# Fitting a nanobody to adenosylmethionine decarboxylase

How can one binder suit a surface that mixes negative charge with oily side chains? On this adenosylmethionine decarboxylase from the Bacteroidota/Chlorobiota group, an acidic helix lies beside strands bearing hydrophobic residues. Covering nonpolar groups is generally favorable, but stripping water from a carboxylate is costly unless it gains a partner.

Target sequence: MMNKYSLIFEMCHCKKHNLYDNQLVEKLFTDMLKSSGFTVITTMKHDFEPQGLTFVAILSESHALVHSYPEENRLSIDIYTCSDPDKLENFIELATHEFEPEKYFFKVLDRNRLVDE

Starting nanobody: QVQLVESGGGSVQAGGSLRLSCAASGQTSRVKVYGWFRQAPGKEREGVAALRVLLGLTYYADSVKGRFTVSLDNAKNTVYLQMNSLKPEDTALYYCAAVIRIISSVLPPANYGYWGQGTQVTVSA

Predicted starting complex, target first:
């Protein structure tokens, strides 16, 4: 049975980086995905007025997205992957180091176990 | 440096249960994965169960799925292996192991750098 993991990840009150800079958030998110072991195929984005970003990356067997809430210094991240979950752990470590949130929260769902209930 | 001490081994009849404990000490905050391994006489050491500390994900060898459960009590730095519906083929020396780096495969013994001394489990017919 193929792996099917979903990560829901919140970084609150990030102390690093200007989250009003959408291009910076795109670059850092993409770089962290690549450094975590994901292969990025293509991306899409929407810049909100007066601030904020939704950025989506299609990965080789998955997808990832980030919503920025610069006024809260907050990033909301979803990653779905059919790969080994070590990439999710790598991403969480890279992201918390890069943005230095005051608090962060995440859940990882094994979607195979979800259907077996 | 991580030190691991197993306990809870013993003898039990087939169909019985045992709970193994592994007390971790030292630089335990750096541990990424805890694993349980076993080695029967004349056989190679094999992965039984593992737990990724940060994600809380658990892994099991096919031979023990549905019968064994790995868990971690972070407050006590203690890893448990609950073994139910034991069979004679579960007889082995059971080891606790740890690794302080993120690894892709959690059941191969070669990926682990810290090991306990082992605790014997004997299951009689």
């Amino acid at each position: 049975m193929m792996n099917k993991y979903s990560l829901i990840f919140e970084m609150c009150h990030c102390k690093k980086h200007n989250l009003y800079d959408n291009q910076l958030v795109e670059k850092l998110f993409t770089d962290m995905l690549k450094s975590s072991g994901f292969t990025v195929i293509t991306t899409m984005k929407h810049d909100f007025e007066p601030q904020g970003l939704t950025f989506v990356a299609i990965l080789s067997e998955s997808h990832a997205l980030v919503h920025s809430y610069p006024e809260e210094n907050r990033l909301s991240i979803d990653i779905y992957t059919c790969s080994d979950p070590d990439k999710l752990e790598n991403f969480i470590e890279l992201a918390t180091h890069e943005f230095e949130p005051e608090k962060y929260f995440f859940k990882v769902l094994d979607r195979n176990r979800l259907v077996d209930e | 440096q991580v030190q691991l001490v197993e306990s809870g081994g013993g003898s039990v009849q087939a169909g019985g249960s045992l709970r193994l404990s592994c007390a971790a000490s030292g630089q335990t905050s750096r541990v990424k994965v805890y694993g349980w391994f076993r080695q029967a006489p004349g056989k190679e050491r094999e992965g039984v169960a593992a737990l990724r500390v940060l994600l809380g994900l658990t892994y099991y060898a096919d031979s023990v799925k549905g019968r064994f459960t790995v868990s971690l009590d972070n407050a006590k730095n203690t890893v448990y292996l609950q073994m139910n519906s034991l069979k004679p083929e579960d007889t082995a020396l059971y080891y606790c192991a740890a690794v302080i780096r993120i690894i892709s495969s959690v059941l191969p013994p070669a990926n682990y750098g810290y090991w306990g001394q082992g605790t014997q489990v004997t299951v009689s017919a």

The structures here are modeled, so every effect on binding is a prediction rather than a measurement. Numbering is sequential along each chain, not by an antibody scheme.

Initially, the binder's CDR2 loop sets Leu54, Leu55 and Leu57 against the helix and strands, while its Thr58 hydrogen-bonds to target Arg113. In CDR1, Lys32 forms a salt bridge with target Glu93, and in CDR3, Ile102 lies along the helix. Each step mutates the parent sequence, meaning the best nanobody so far.

## CDR3 and Arg52 of CDR2

What does p.Ile103Pro do to a position that only grazes target Asp86? Predicted affinity decreases sharply, and the variant cannot be placed reliably on the target. With so little contact to lose, proline's constrained backbone is the likelier cause.

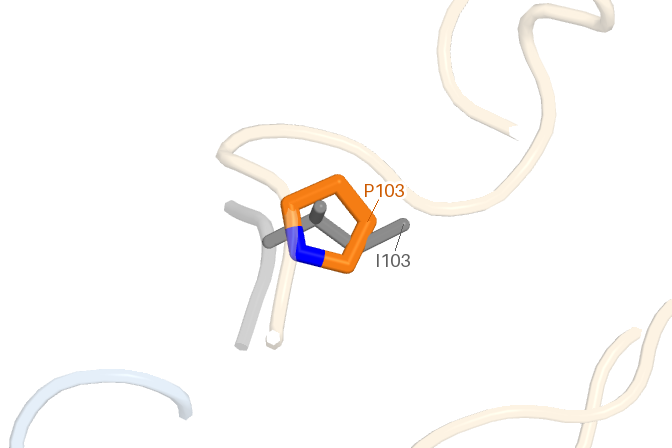
The p.Ile103Pro mutation on the parent pose, old side chain gray and new orange; target residues, blue elsewhere, are too distant to appear. In every panel, a dashed line is a polar contact in that particular model; the text counts only contacts that most of the models share.

Does p.Pro108Gln matter, given that this proline has no lasting target contact? The mutation is predicted to be tolerated, without benefit, and is not kept. Glutamine finds no partner either.

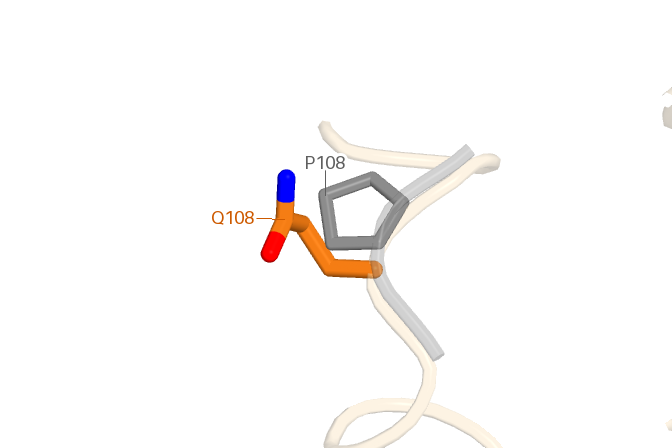
The p.Pro108Gln site, with no target residue in range.

Binder Arg52 rests against target Pro85 and Asp86, so what follows from p.Arg52Gly? The variant is a far poorer predicted binder, with no dependable binding mode. Glycine removes the packing side chain and may also loosen CDR2.

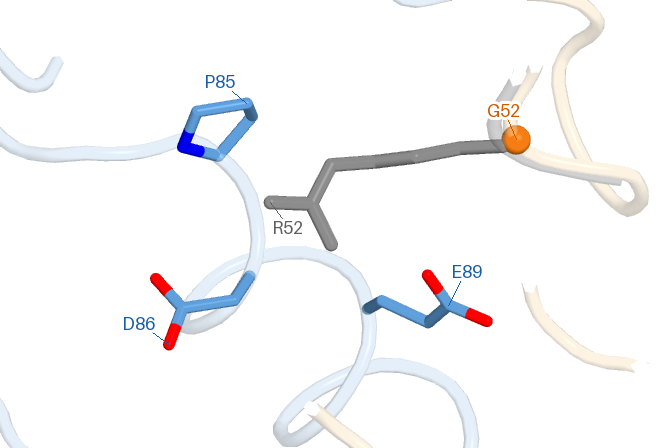
The p.Arg52Gly mutation on the parent pose, with target Pro85, Asp86 and Glu89.

What about p.Ser105Lys/p.Pro109Val, at two positions without steady target contacts? Predicted affinity increases, and both mutations enter the parent sequence. Binder Lys105 packs against target Asp84 and forms a salt bridge with it, while the valine stays unengaged. The charge pair is a plausible cause, although this step cannot separate the two mutations.

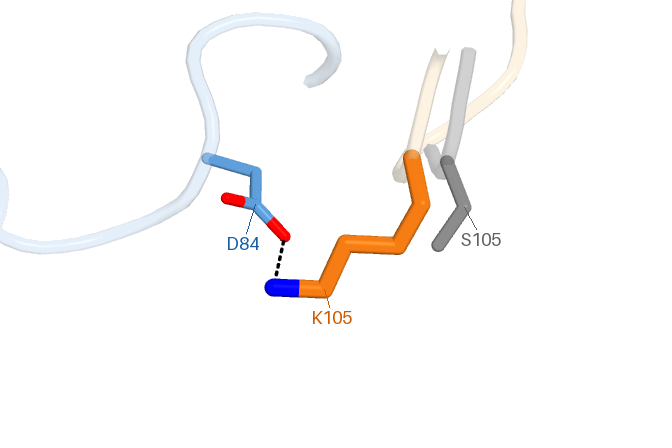
The p.Ser105Lys mutation beside target Asp84.

How does p.Lys105Leu fare, replacing that partner of target Asp84? It is predicted to weaken binding, so lysine stays. Leucine makes no lasting contact, suggesting that lysine's reach and charge contribute.

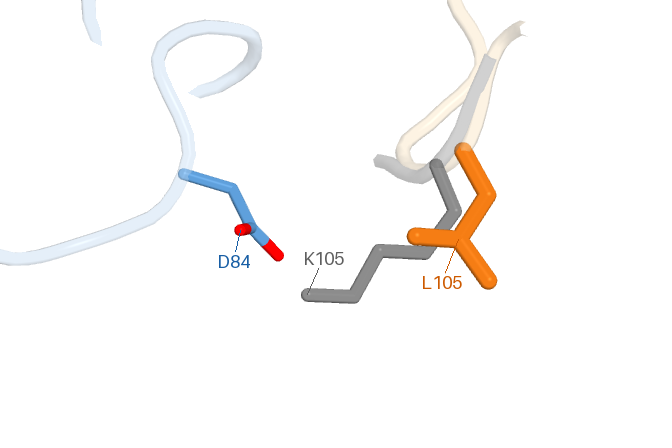
The p.Lys105Leu mutation beside target Asp84.

## The CDR2 leucines and Tyr59

Binder Leu54 touches target Glu89 and Phe106, and binder Leu55 touches target Pro85 and Glu89. What happens with p.Leu54Arg/p.Leu55Ala? The pair is predicted to be severely damaging, and no convincing complex emerges. Burying a charge, shrinking a packing side chain, or both could be responsible.

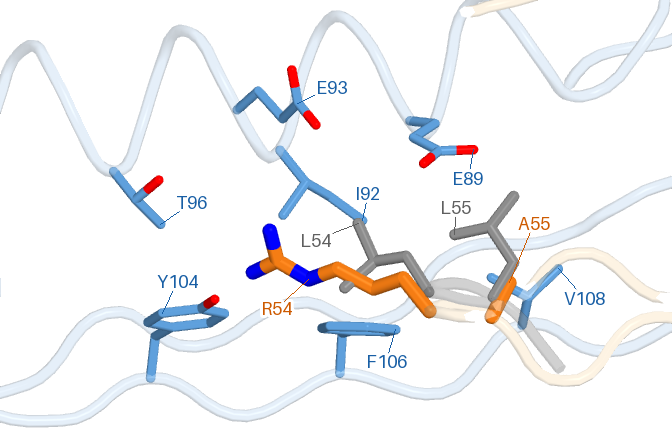
The p.Leu54Arg/p.Leu55Ala pair on the parent pose, near target residues including Glu89, Ile92, Phe106 and Val108.

Binder Leu57 lies against target Tyr5, Pro85 and Val108. Does moving its branch point with p.Leu57Ile matter? Predicted affinity is about the same, and leucine stays. Isoleucine keeps target Tyr5 and Pro85 but loses Val108, and binder Lys105 stops packing against target Asp84. The remaining hydrophobic contact apparently suffices.

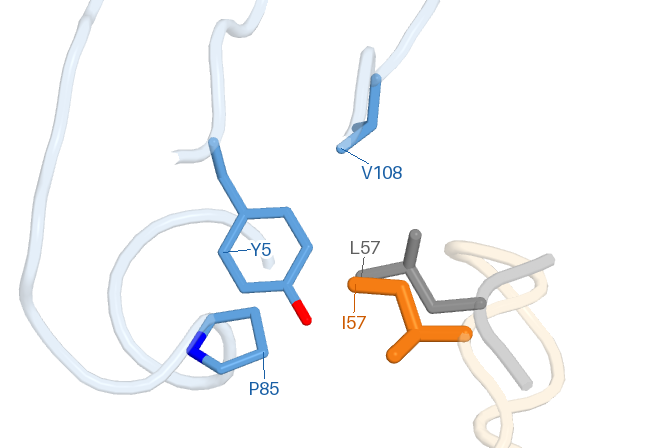
The p.Leu57Ile mutation with target Tyr5, Pro85 and Val108.

What if p.Leu54Phe puts a ring where leucine meets target Glu89 and Phe106? Predicted affinity decreases steeply, leaving the binder's placement uncertain. Phenylalanine is still hydrophobic, so its rigid bulk is probably the difficulty.

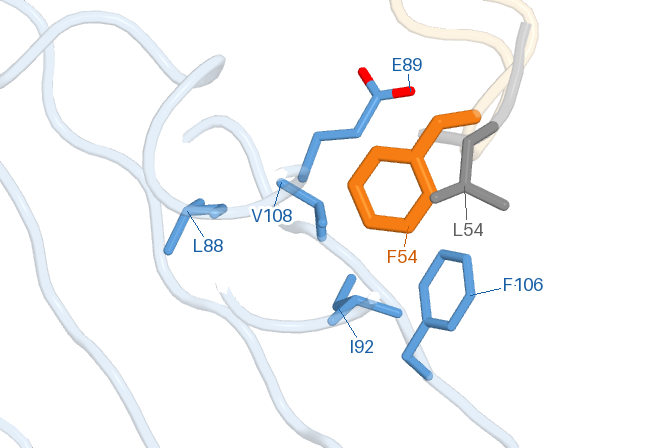
The p.Leu54Phe mutation on the parent pose, with target Leu88, Glu89, Ile92, Phe106 and Val108.

Binder Tyr59 only brushes target Tyr5 and Pro85, so what does p.Tyr59Leu change? The variant is a better predicted binder and becomes the parent sequence. Leucine has no persistent target contact, so the contacts do not explain the gain.

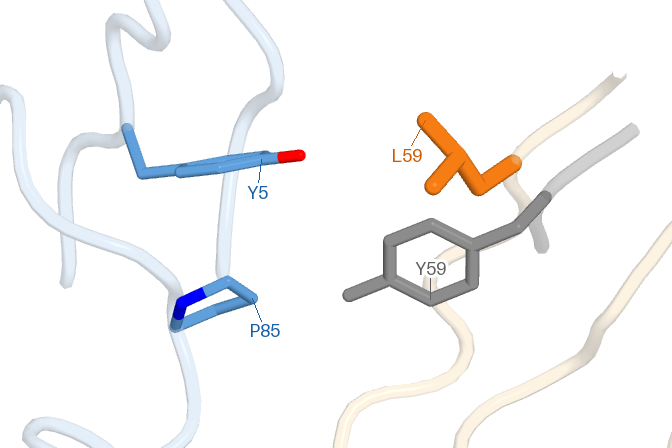
The p.Tyr59Leu mutation with target Tyr5 and Pro85.

## The margins of CDR1 and CDR3

Binder Arg30 has no steady partner on the target. Does removing its charge with p.Arg30Ser register? Predicted binding hardly moves, and the parent sequence stands. Serine is equally unengaged, suggesting that this charge contributes little.

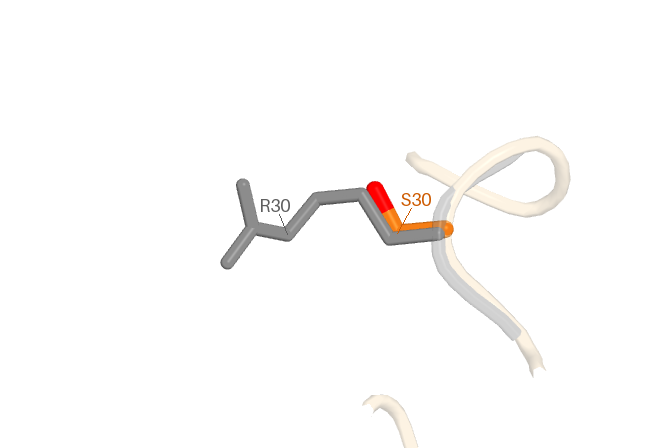
The p.Arg30Ser site, with no target residue in range.

And p.Ile100Leu, at another position lacking stable target contact? It is predicted to be tolerated but is not carried forward. Leucine also stays clear of the target, and the loop seems to accept either isomer.

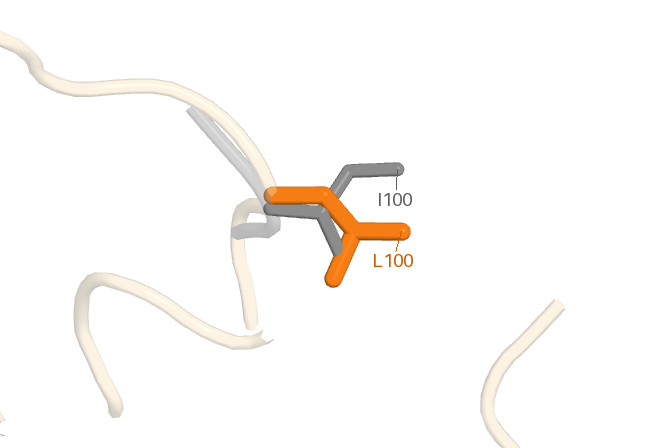
The p.Ile100Leu site, with no target residue nearby.

## CDR2 around target Pro85

How does p.Arg52Gly behave in the current parent sequence, where the arginine leans on target Pro85? Again it is predicted to weaken binding greatly, with no reliable complex. The same result in two backgrounds suggests that this side chain supports the interface or the loop's shape.

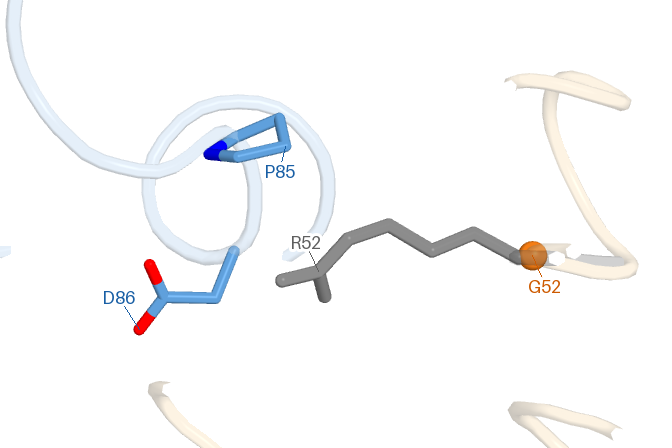
The p.Arg52Gly mutation on the parent pose, with target Pro85 and Asp86.

What does p.Leu57Glu do where leucine contacts target Tyr5, Pro85 and Val108? It gives a much poorer predicted binder with no well-defined placement. Unlike isoleucine, glutamate would bring a charge onto a largely nonpolar patch, probably at a high cost in lost hydration.

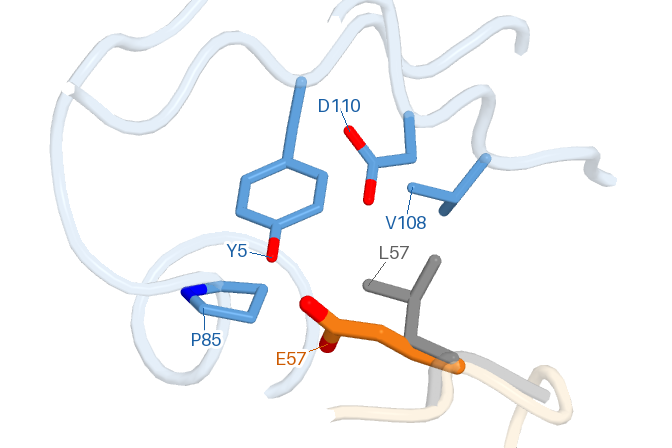
The p.Leu57Glu mutation on the parent pose, with target Tyr5, Pro85, Val108 and Asp110.

Binder Leu55 now touches target Pro85, Glu89 and Val108. What comes of enlarging it with p.Leu55Phe? The mutation is predicted to be highly damaging, and the binding geometry becomes uncertain. As at position 54, the space may not fit a ring.

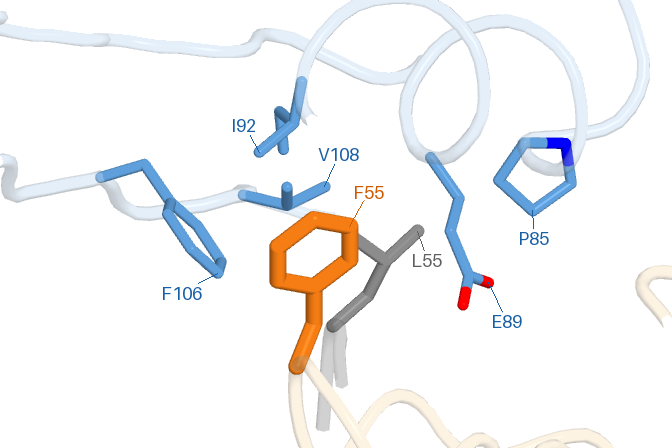
The p.Leu55Phe mutation on the parent pose, with target Pro85, Glu89, Ile92, Phe106 and Val108.

## CDR3 beside target Asp84

What follows when p.Lys105Tyr replaces the lysine salt-bridged to target Asp84? Predicted affinity decreases greatly. Tyrosine merely skims that aspartate, and binder Ser104 shifts its hydrogen bond from target Asp84 to Asp86. Binder Arg52 gains a salt bridge to target Glu89, evidently without compensating. The lost charge probably matters, but the contacts do not explain why the penalty is so large.

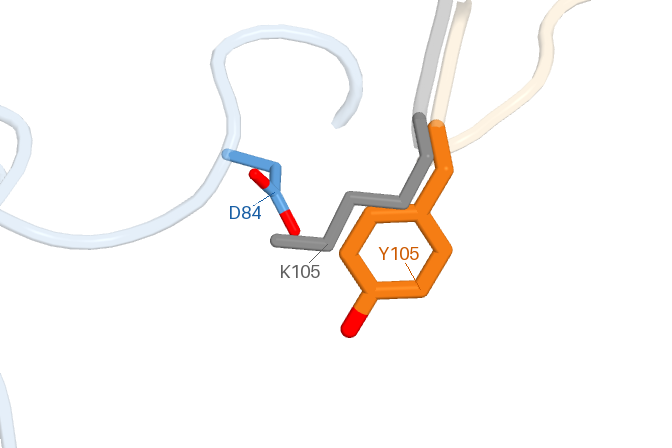
The p.Lys105Tyr mutation beside target Asp84.

Binder Ser104 hydrogen-bonds to target Asp84. How does a positive charge from p.Ser104Arg compare? The result is a poorer predicted binder, so serine remains. The new arginine lies against target Asp84 and Asp86 without forming a salt bridge, although binder Arg52 gains one to target Glu89. A short, well-placed hydrogen bond may be worth more than an unpaired charge.

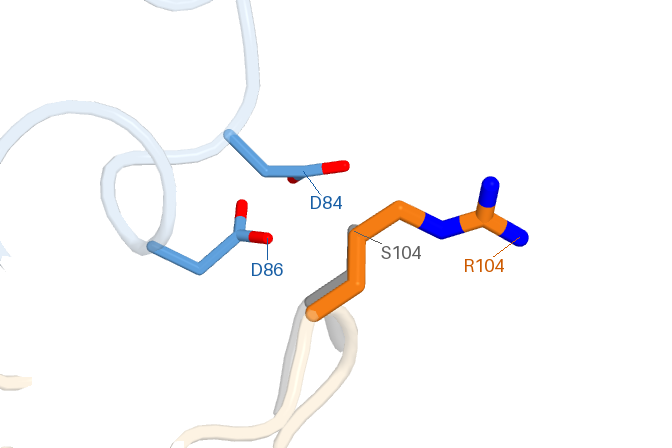
The p.Ser104Arg mutation with target Asp84 and Asp86.

What about p.Lys105His, exchanging the lysine paired with target Asp84 for a polar ring? It is predicted to weaken binding and is dropped. Histidine hydrogen-bonds to that aspartate, while binder Ser104 switches to target Asp86. Shorter and mostly neutral, histidine probably cannot match the salt bridge.

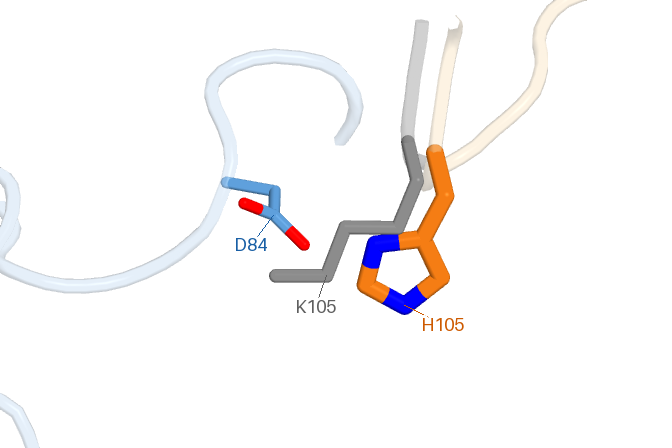
The p.Lys105His mutation beside target Asp84.

## CDR2 between helix and strand

How does p.Leu54Met affect the contact with target Glu89 and Phe106? It is predicted to strengthen binding and joins the parent sequence. Methionine keeps both partners and also reaches target Ile92 and Glu93. Binder Arg52 gains packing and a salt bridge with target Glu89, and binder Leu55 reaches target Phe106. A flexible, unbranched chain likely settles where phenylalanine cannot.

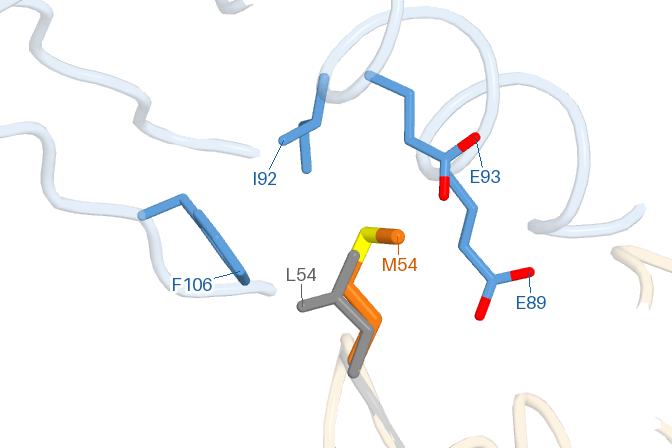
The p.Leu54Met mutation with target Glu89, Ile92, Glu93 and Phe106.

## The whole interface

The best design carries p.Leu54Met/p.Tyr59Leu/p.Ser105Lys/p.Pro109Val. It is a far better predicted binder than the starting nanobody, and its interface is modeled with confidence.

Final sequence: QVQLVESGGGSVQAGGSLRLSCAASGQTSRVKVYGWFRQAPGKEREGVAALRVMLGLTLYADSVKGRFTVSLDNAKNTVYLQMNSLKPEDTALYYCAAVIRIISKVLPVANYGYWGQGTQVTVSA

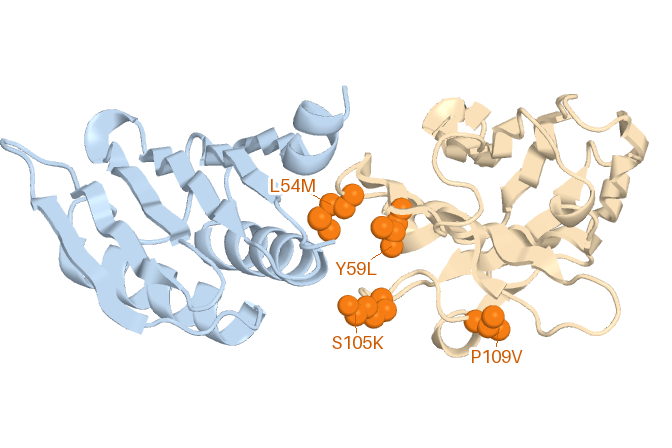
The final complex, target pale blue and binder pale orange, with side chains that differ from the start as orange spheres.

The predictions favor a nonaromatic, hydrophobic center in CDR2: methionine at 54, leucine at 55, and leucine or isoleucine at 57, covering the patch around target Pro85, Ile92, Phe106 and Val108. Around it they favor specific partners for the acids, with binder Arg52 meeting target Glu89 and binder Ser104 and Lys105 meeting target Asp84. Leucine is preferred to tyrosine at binder position 59, for unclear reasons. Binder Lys32, Thr58 and Ile102 also make contacts, but their alternatives are untested.

In the binder, the predictions argue against phenylalanine at 54 or 55, negative charge at 57, glycine at 52, proline at 103, arginine at 104 and neutral replacements for Lys105. Even on this acidic surface, added positive charge appears useful only where it can form a salt bridge.